Substitutions in a minibinder against a Candidatus Arthromitus protein

The starting design was a 68-residue minibinder with three helices, modelled against helices and a loop of the dATP/dGTP diphosphohydrolase N-terminal domain-containing protein from unclassified Candidatus Arthromitus. All structures were generated by computer, and all effects on binding were predicted from them rather than measured.

Target sequence: MRTFASGAIRDDNDCKGRCDLLPLDIVINVKEDKPLNLIHNFKVSGEVEHLIDLLKLEMNEDIYNVLLDVSHRFGLGAIKYGDHNWQKGIPANVYIDSGTRHYLKYMRGDDDEDHRAAYIWNIMCCIWTCEHLPELNIYGILV

Starting binder sequence: NAAADAPTPNETLEERRARLARKRQRRRERRAAAETREELLLAMAEESDSDDGFAMTVREVREYLRRQ

Predicted starting complex, target first:
């Protein structure tokens, strides 16, 4: 279990790697991937508009089913950590790490977890955090 | 049907998308069939440990329910 300076709590990721550190600009030159390109553009600019465009892309055809799928993650998180634990503040790179990992697992075809819903959940939380707690948008600071 | 959801060795991208969509639909159907809070929580549980800690396994849900 990992506790952030804000008091927010998240499970350890010791053995999961660091997907937020992938050089996505190189990856998208090897194989076109619009969601990874949008994540890259957010990481280099700090502009949440790129993540909003990502949500528009991923939720285009079945947005209401996607929202209901994602709502279950908020519900289980509330049981484990409290209703709004994630609003206490977690740095943007943590959401990018988990969101990118879930996207890769989703695209790889892993079905042991609803990775699409998990990916979208992390992107939504990242956007919210950057807009409401801009000091946690570490990518916007490095410009 | 679990056998229908298993990947094949030469799965195409479109076959993968269809398999994942069927599994998402099965998750939704399990949630819709739940008649009690306990059944709903079990239907929301995942098969393996959560990658980021924001999902619960069947074991975690059962432990939570035992404490209620």
């Amino acid at each position: 279990m990992r506790t952030f300076a804000s008091g927010a709590i998240r499970d350890d990721n010791d053995c999961k790697g660091r997907c937020d550190l992938l050089p996505l600009d190189i990856v998208i030159n090897v194989k076109e991937d619009k969601p990874l390109n949008l994540i890259h553009n957010f990481k280099v600019s700090g502009e949440v508009e790129h993540l909003i465009d990502l949500l528009k892309l991923e939720m285009n055809e079945d947005i209401y089913n996607v929202l209901l799928d994602v709502s279950h993650r908020f519900g289980l998180g509330a049981i484990k950590y409290g209703d709004h634990n994630w609003q206490k503040g977690i740095p943007a790179n943590v959401y990018i790490d988990s969101g990118t990992r879930h996207y890769l697992k989703y695209m790889r075809g892993d079905d042991d977890e609803d990775h699409r819903a998990a990916y979208i959940w992390n992107i939504m939380c990242c956007i919210w955090t950057c807009e409401h707690l801009p000091e946690l948008n570490i990518y916007g600071i490095l410009v | 049907n679990a056998a229908a959801d298993a990947p094949t060795p030469n799965e195409t991208l479109e076959e993968r998308r269809a398999r994942l969509a069927r599994k998402r639909q099965r998750r939704r159907e399990r949630r819709a069939a739940a008649e009690t809070r306990e059944e709903l929580l079990l239907a929301m549980a995942e098969e393996s440990d959560s990658d980021d800690g924001f999902a619960m396994t069947v074991r975690e849900v059962r432990e939570y329910l035992r404490r209620q």

The binder's first helix laid a basic face along the target's acidic loop, with Arg19 and Lys23 forming salt bridges to target Asp111. Farther along, binder Arg28 and Arg31 paired with target Asp69. Met44, in the second helix, rested on target His72 and Leu76. The binder loop that followed reached target Tyr81, His102 and Trp121, while the third helix met target Ile79 and Lys80. Each candidate was built from and compared with the template, the best design up to that point.

Introducing p.Arg28His and p.Glu46Asn was predicted to lower binding sharply. Binder Arg28 had paired with target Asp69 and leaned on Asn65, while Glu46, in the second helix, had touched target Glu113. The candidate could not be placed reliably. Losing the salt bridge was a plausible cause, but the two effects could not be separated.

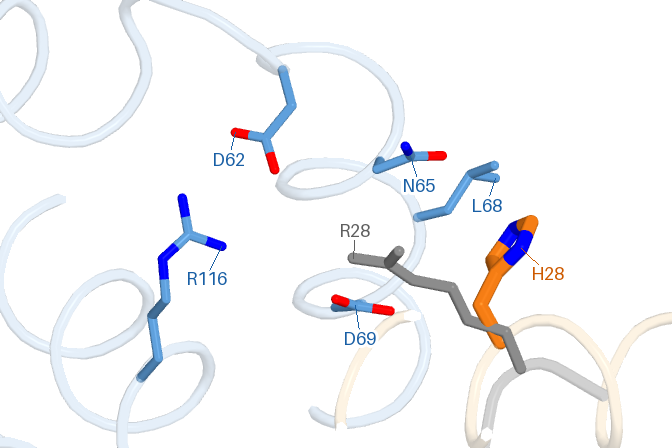
Binder p.Arg28His near target Asn65, Asp69 and Arg116, with the old side chain gray, the new one orange and target residues blue. Only one of the repeated predictions is pictured each time, with dashes for its possible hydrogen bonds; only those that persist from model to model count as bonds in the text.

With p.Leu20Val and p.Glu46Gln, the modelled association seemed to deteriorate. Leu20, in the binder's first helix, had lain against target Tyr106, Gly109 and Asp111. Valine is shorter and less suited to helices, which may have mattered, though no dependable complex emerged and neither substitution was tested alone.

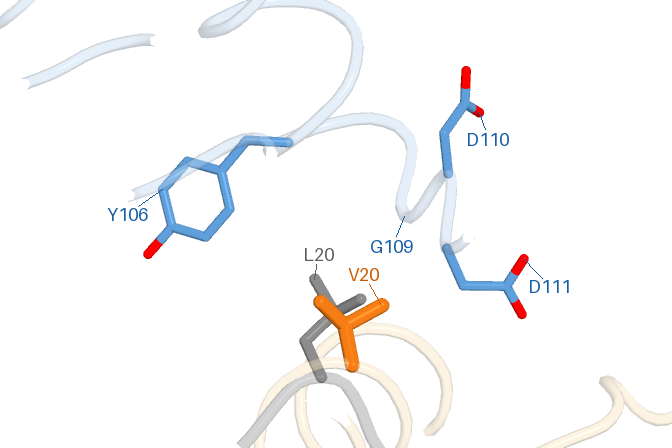
Binder p.Leu20Val beside target Tyr106, Gly109, Asp110 and Asp111.

Next came p.Leu20Gln, p.Arg27Trp, p.Asp49Ser and p.Phe54Gly. Together they helped predicted binding, and the candidate became the template. In the first helix, Gln20 added hydrogen bonds to the target backbone at Tyr106 and Asp110, and Trp27 lay against target Glu113 and Asp114, giving up arginine's bond to the Asp111 backbone. In the binder loop, Ser49 hydrogen-bonded to target Glu113, which the like-charged aspartate had only grazed. Gly54 surrendered the ring's contacts with target Arg10, Tyr81 and Trp121 but bonded, backbone to backbone, with target Gly77. A closer fit to the target's main chain may have helped, although no single substitution could be credited.

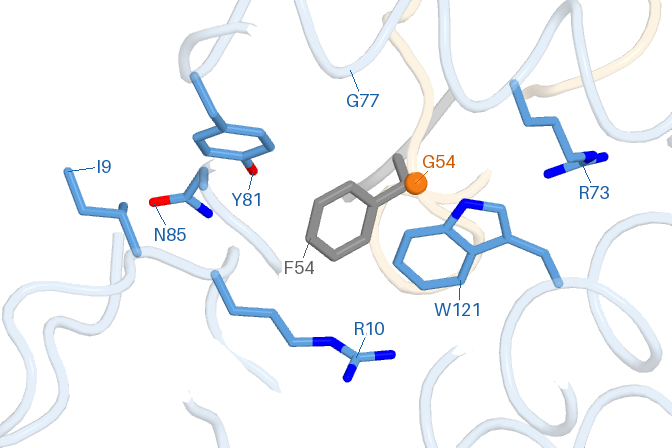
Binder p.Phe54Gly among target Arg10, Gly77, Tyr81 and Trp121.

Predicted binding after p.Met44Asn and p.Gly54Asp was far worse than that of the template, and the binder found no convincing position. Asparagine probably could not reproduce methionine's packing against target His72 and Leu76, and aspartate may have disturbed the loop's close approach to target Gly77.

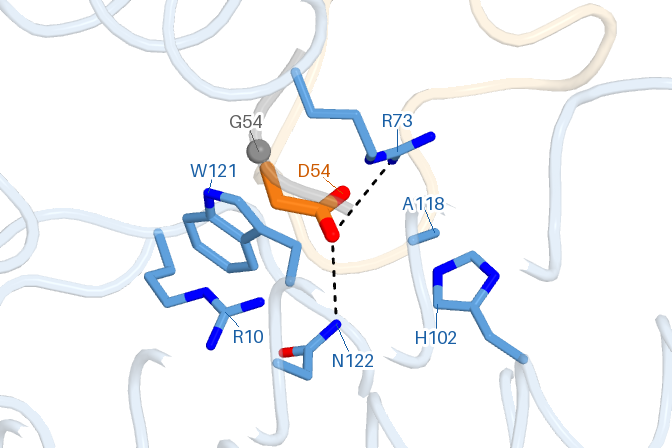
Binder p.Gly54Asp with target Arg10, Arg73, His102 and Trp121.

Introducing p.Glu46Lys and p.Ser49Ala was expected to leave binding intact, and the template stayed. Binder residue 46 only brushed target Asp112, whichever charge it carried. Binder Ala49 lost serine's hydrogen bond to target Glu113, suggesting that the hydroxyl was dispensable, at least in this pairing.

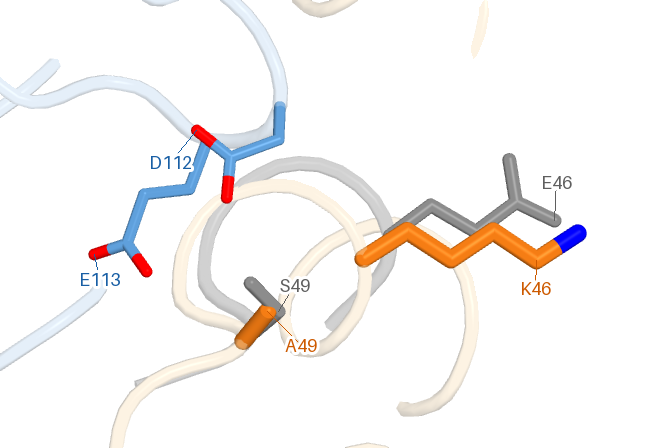
Binder p.Ser49Ala and p.Glu46Lys with target Asp112 and Glu113.

With p.Val61Tyr, the computed association seemed to weaken. Val61, in the binder's third helix, had scarcely reached target Leu76. A large ring may have been hard to accommodate there, but the placement was too uncertain to show why.

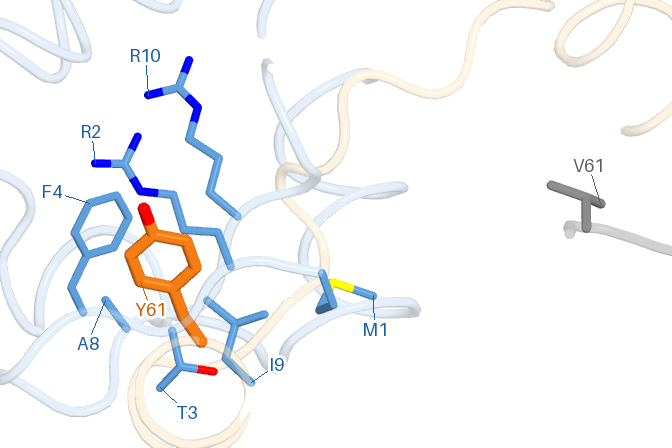
Binder p.Val61Tyr, laid onto the template's pose, with target Phe4, Ile9 and Arg10.

Another candidate combined p.Asn1Ser, p.Thr8Pro, p.Trp27Arg and p.Ala55Gly. The set hurt predicted binding. Binder positions 1 and 8 made no lasting target contact before or after. Arg27 regained its bond to the backbone of target Asp111 but lacked tryptophan's packing against Asp114. In the binder loop, Gly55 only skimmed target Leu76, where alanine had rested, and Gly54 lost its bond to target Gly77. Either region could have accounted for the decline.

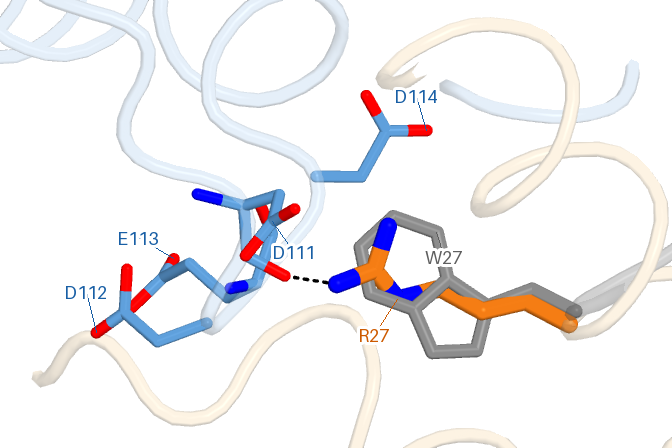
Binder p.Trp27Arg beside target Asp111, Asp112, Glu113 and Asp114.

Computed binding after p.Arg59Ala was on par with that of the template, which was retained. Neither side chain at this third-helix position kept contact with the target, consistent with a site outside the interface.

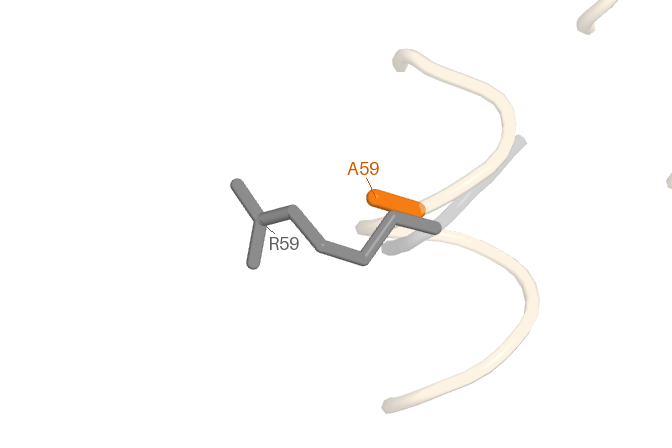
Binder p.Arg59Ala, with no target residue near enough to draw.

Introducing p.Glu47Gly and p.Ala55Gly was predicted to raise binding greatly, and both were carried forward. Binder Glu47 had made main-chain hydrogen bonds to target Arg73 and Asp114 while holding its negative charge near that same aspartate. Glycine kept both bonds without the charge, so relief of repulsion was a likely explanation. Binder Gly55 again loosened contact with target Leu76. It had now appeared in both a losing and a winning candidate, and its own contribution remained unknown.

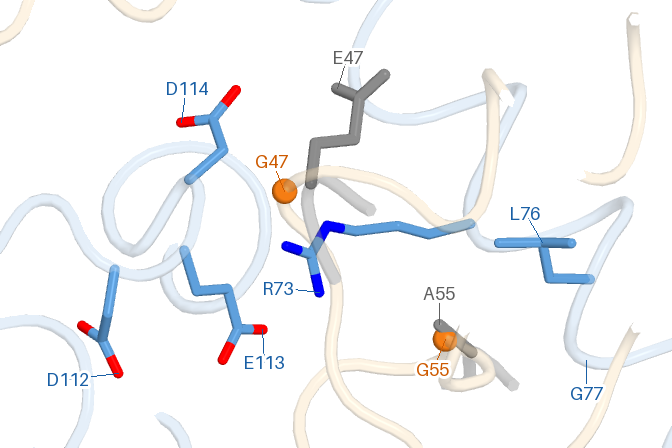
Binder p.Glu47Gly and p.Ala55Gly with target Arg73, Leu76 and Asp114.

With p.Arg59Ala on the new template, the modelled association seemed to hold, and the substitution was not adopted. The position still had no stable contact with the target. Some first-helix contacts shifted around target Met107, Arg108 and Gly109, with no evident net effect.

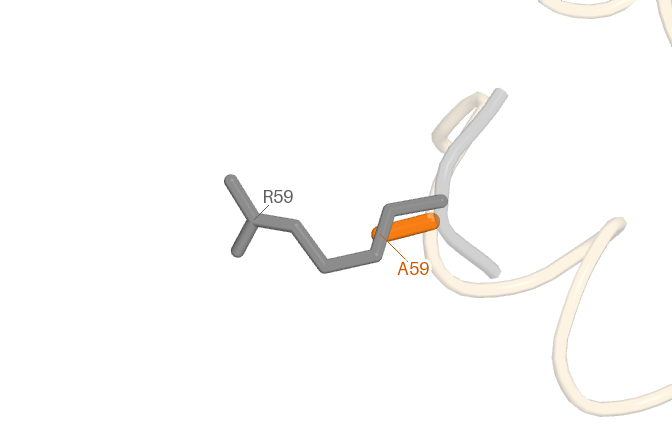
Binder p.Arg59Ala, with no target residue within drawing range.

Then came p.Ser48Ala, in the binder loop. It helped predicted binding and entered the template. Serine had only skirted target Arg73, Leu76 and Glu113, whereas alanine settled against Arg73, and binder Trp27 gained contact with target Asp112. An arginine's hydrocarbon stem can offer a small nonpolar surface, which may have suited a methyl group better than a hydroxyl with no partner on the target.

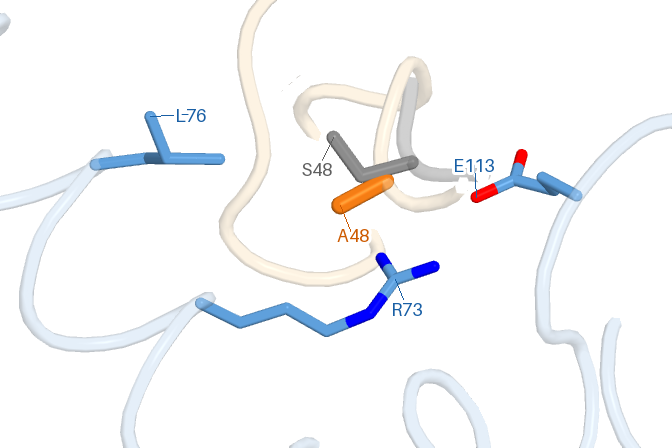
Binder p.Ser48Ala among target Arg73, Leu76 and Glu113.

Predicted binding after p.Met44Gln was worse than that of the template. Glutamine still lay against target His72 and Leu76 and even added a hydrogen bond to the histidine, while the backbone of binder Ser49 lost its bond to target Glu113. The patch apparently preferred methionine's nonpolar thioether to an amide, despite the added bond.

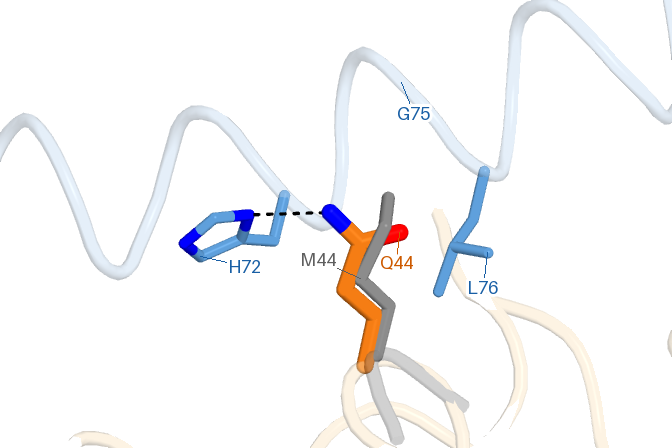
Binder p.Met44Gln beside target His72, Gly75 and Leu76.

Introducing p.Leu13Ile and p.Asp52Pro was expected to lower binding severely. In the first helix, Ile13 lost leucine's contact with target Arg108. Binder Asp52 had formed salt bridges with target Lys16 and Arg101 and hydrogen bonds with Ser98, His102 and, through its backbone, Asn122. Proline, lacking both the charge and a backbone NH, merely touched target Asp11. Binder Asp51 took over bonds to target His102 and Asn122, but the disrupted network still seemed the likelier source of the loss.

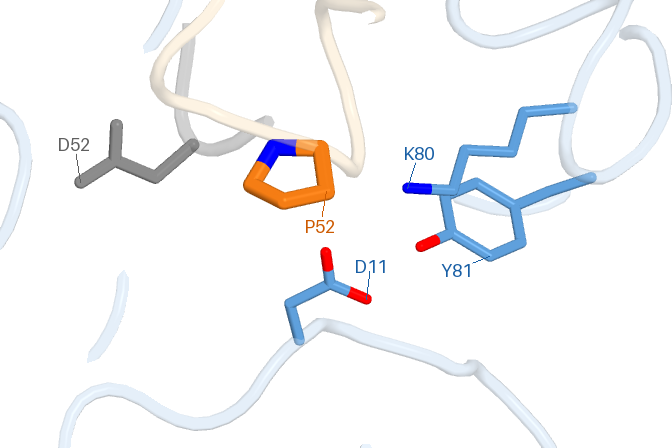
Binder p.Asp52Pro, with the old binder laid onto the new pose, near target Asp11, Lys80 and Tyr81.

With p.Met44Leu and p.Glu46Tyr, the computed association seemed to deteriorate. Leucine kept the contacts with target His72 and Leu76, and tyrosine, like glutamate, hardly met target Asp112, so the local contacts did not explain the result. Elsewhere, binder Trp27 parted from target Asp112, and binder Ser49 lost its backbone bond to target Glu113.

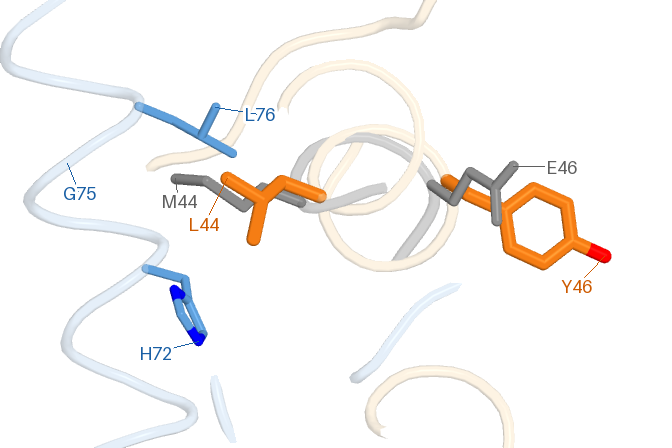
Binder p.Met44Leu and p.Glu46Tyr with target His72, Gly75 and Leu76.

The next substitution was p.Arg24Asn, in the first helix. It left predicted binding about the same and was not kept. Arginine had lain against target Asp114 and the like-charged Arg116, whereas asparagine touched only Asp114, so lost packing may have offset reduced repulsion. The backbone bond from binder Ser49 to target Glu113 vanished here too, suggesting that its loss alone need not be costly.

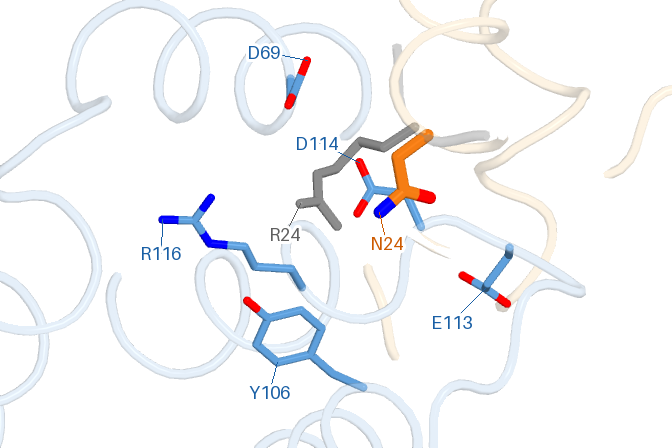
Binder p.Arg24Asn near target Tyr106, Asp114 and Arg116.

Modelled binding after p.Arg24Trp and p.Ala48Trp was far worse than that of the template, with no trustworthy arrangement of the complex. Bulky rings may have crowded the target at Asp114 and Arg116, at Arg73 where the small alanine had fitted, or at both sites.

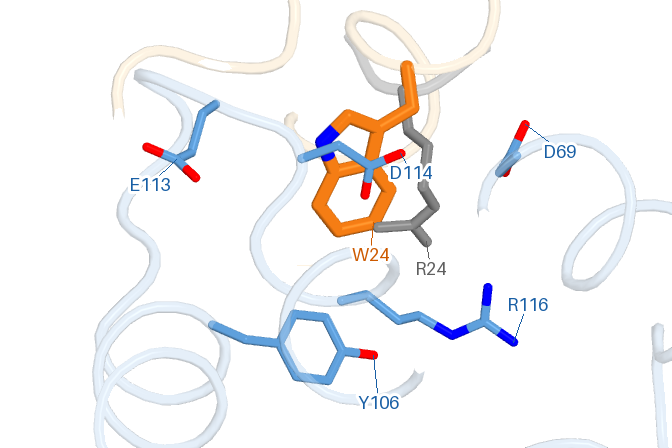
Binder p.Arg24Trp near target Tyr106, Asp114 and Arg116.

Introducing p.Leu13Met, p.Arg28Leu, p.Gly53Leu and p.Tyr64Phe was predicted to lower binding steeply, and the binder's position was left unresolved. Leu28 could not supply arginine's salt bridges to target Asp62 and Asp69, and Leu53 added bulk where the binder backbone had bonded to target Arg73. These looked more disruptive than the conservative changes facing target Arg108 and Ile79, though none was isolated.

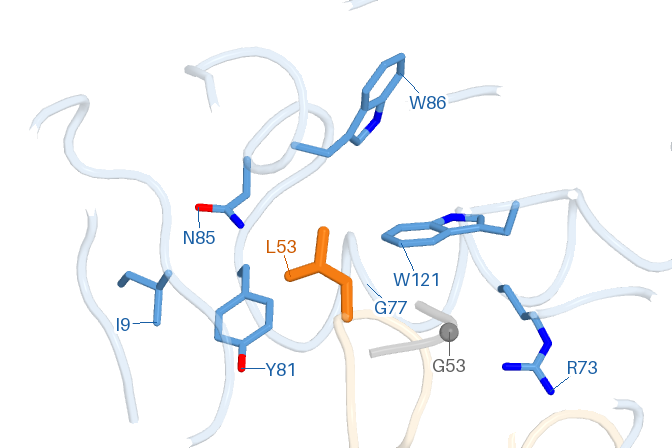
Binder p.Gly53Leu, laid onto the template's pose, among target Arg73, Gly77, Tyr81 and Trp121.

With p.Lys23Tyr, the modelled association seemed to deteriorate greatly. Binder Lys23 had held target Asp111 through a salt bridge, a hydrogen bond to its backbone and packing, of which tyrosine kept only the packing. Nearby, binder Gln20 lost its bond to target Asp110, and binder Arg17 left target Met107. The lysine's positive charge probably helped secure this helix on the acidic loop.

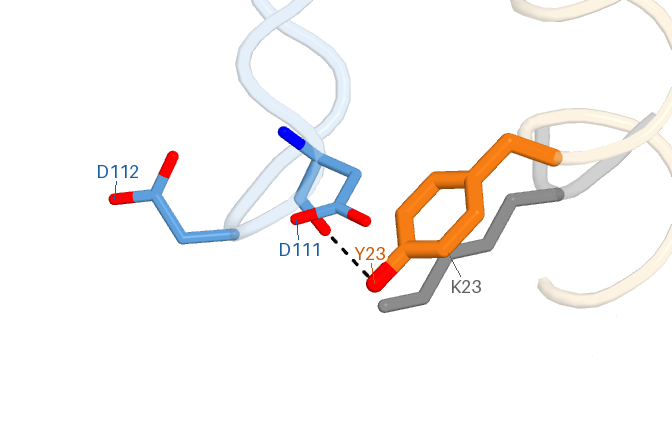
Binder p.Lys23Tyr beside target Asp111 and Asp112.

A further candidate carried p.Asp5Glu and p.Arg17Lys. The pair did not appreciably change predicted binding, and the template stood. Binder residue 5 went from a glancing contact with target Asp111 to no persistent contact. In the first helix, Lys17 preserved the positive charge and the contact with target Met107, and also reached Tyr106.

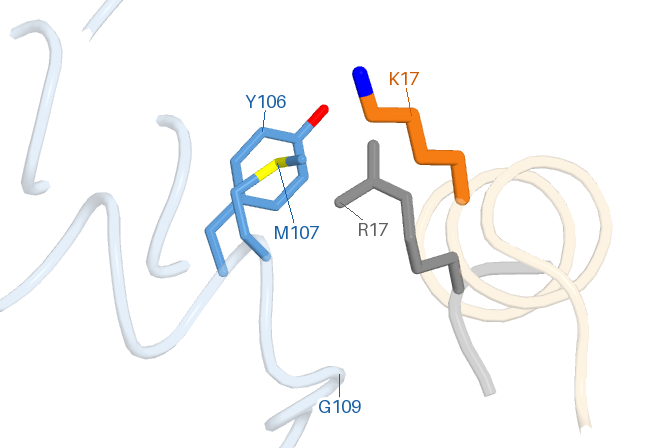
Binder p.Arg17Lys with target Tyr106, Met107 and Gly109.

The best design overall carried p.Leu20Gln, p.Arg27Trp, p.Glu47Gly, p.Ser48Ala, p.Asp49Ser, p.Phe54Gly and p.Ala55Gly. Its interface was modelled with confidence, and it was predicted to bind far better than the starting design.

Final binder sequence: NAAADAPTPNETLEERRARQARKRQRWRERRAAAETREELLLAMAEGASSDDGGGMTVREVREYLRRQ

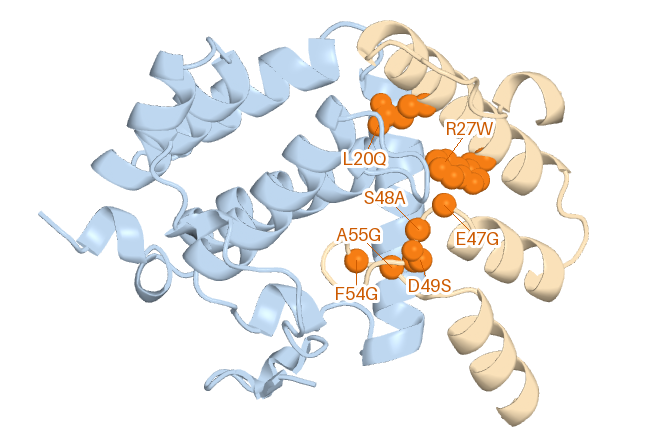
The whole final complex, with the target pale blue, the binder pale orange and side chains that differ from the start as orange spheres.

Along the target's acidic loop, the predictions favored a binder helix with a positive Lys23 at target Asp111, supported by binder Arg19. The preferred helix also offered Gln20 for hydrogen bonds to the target backbone and Trp27 for broad packing, although those arrived as part of a group. Binder Arg28 and Arg31 supplied positive charge at target Asp69. Against target His72 and Leu76, methionine at binder position 44 was favored over glutamine, while binder Met56 and Tyr64 covered the nonpolar surface around target Ile79.

In the binder loop, the predictions favored small residues that let the backbone approach the target: glycine at 47, 53 and 54 and alanine at 48, alongside an acidic Asp52 paired with target Lys16 and Arg101. They argued against adding bulk at those small positions, placing an acid beside target Asp114, or removing the charges at binder positions 23, 28 and 52, though of these warnings only the one for position 23 rested on a lone substitution. Alanine at binder position 59 and asparagine at 24 were tolerated but brought no predicted gain.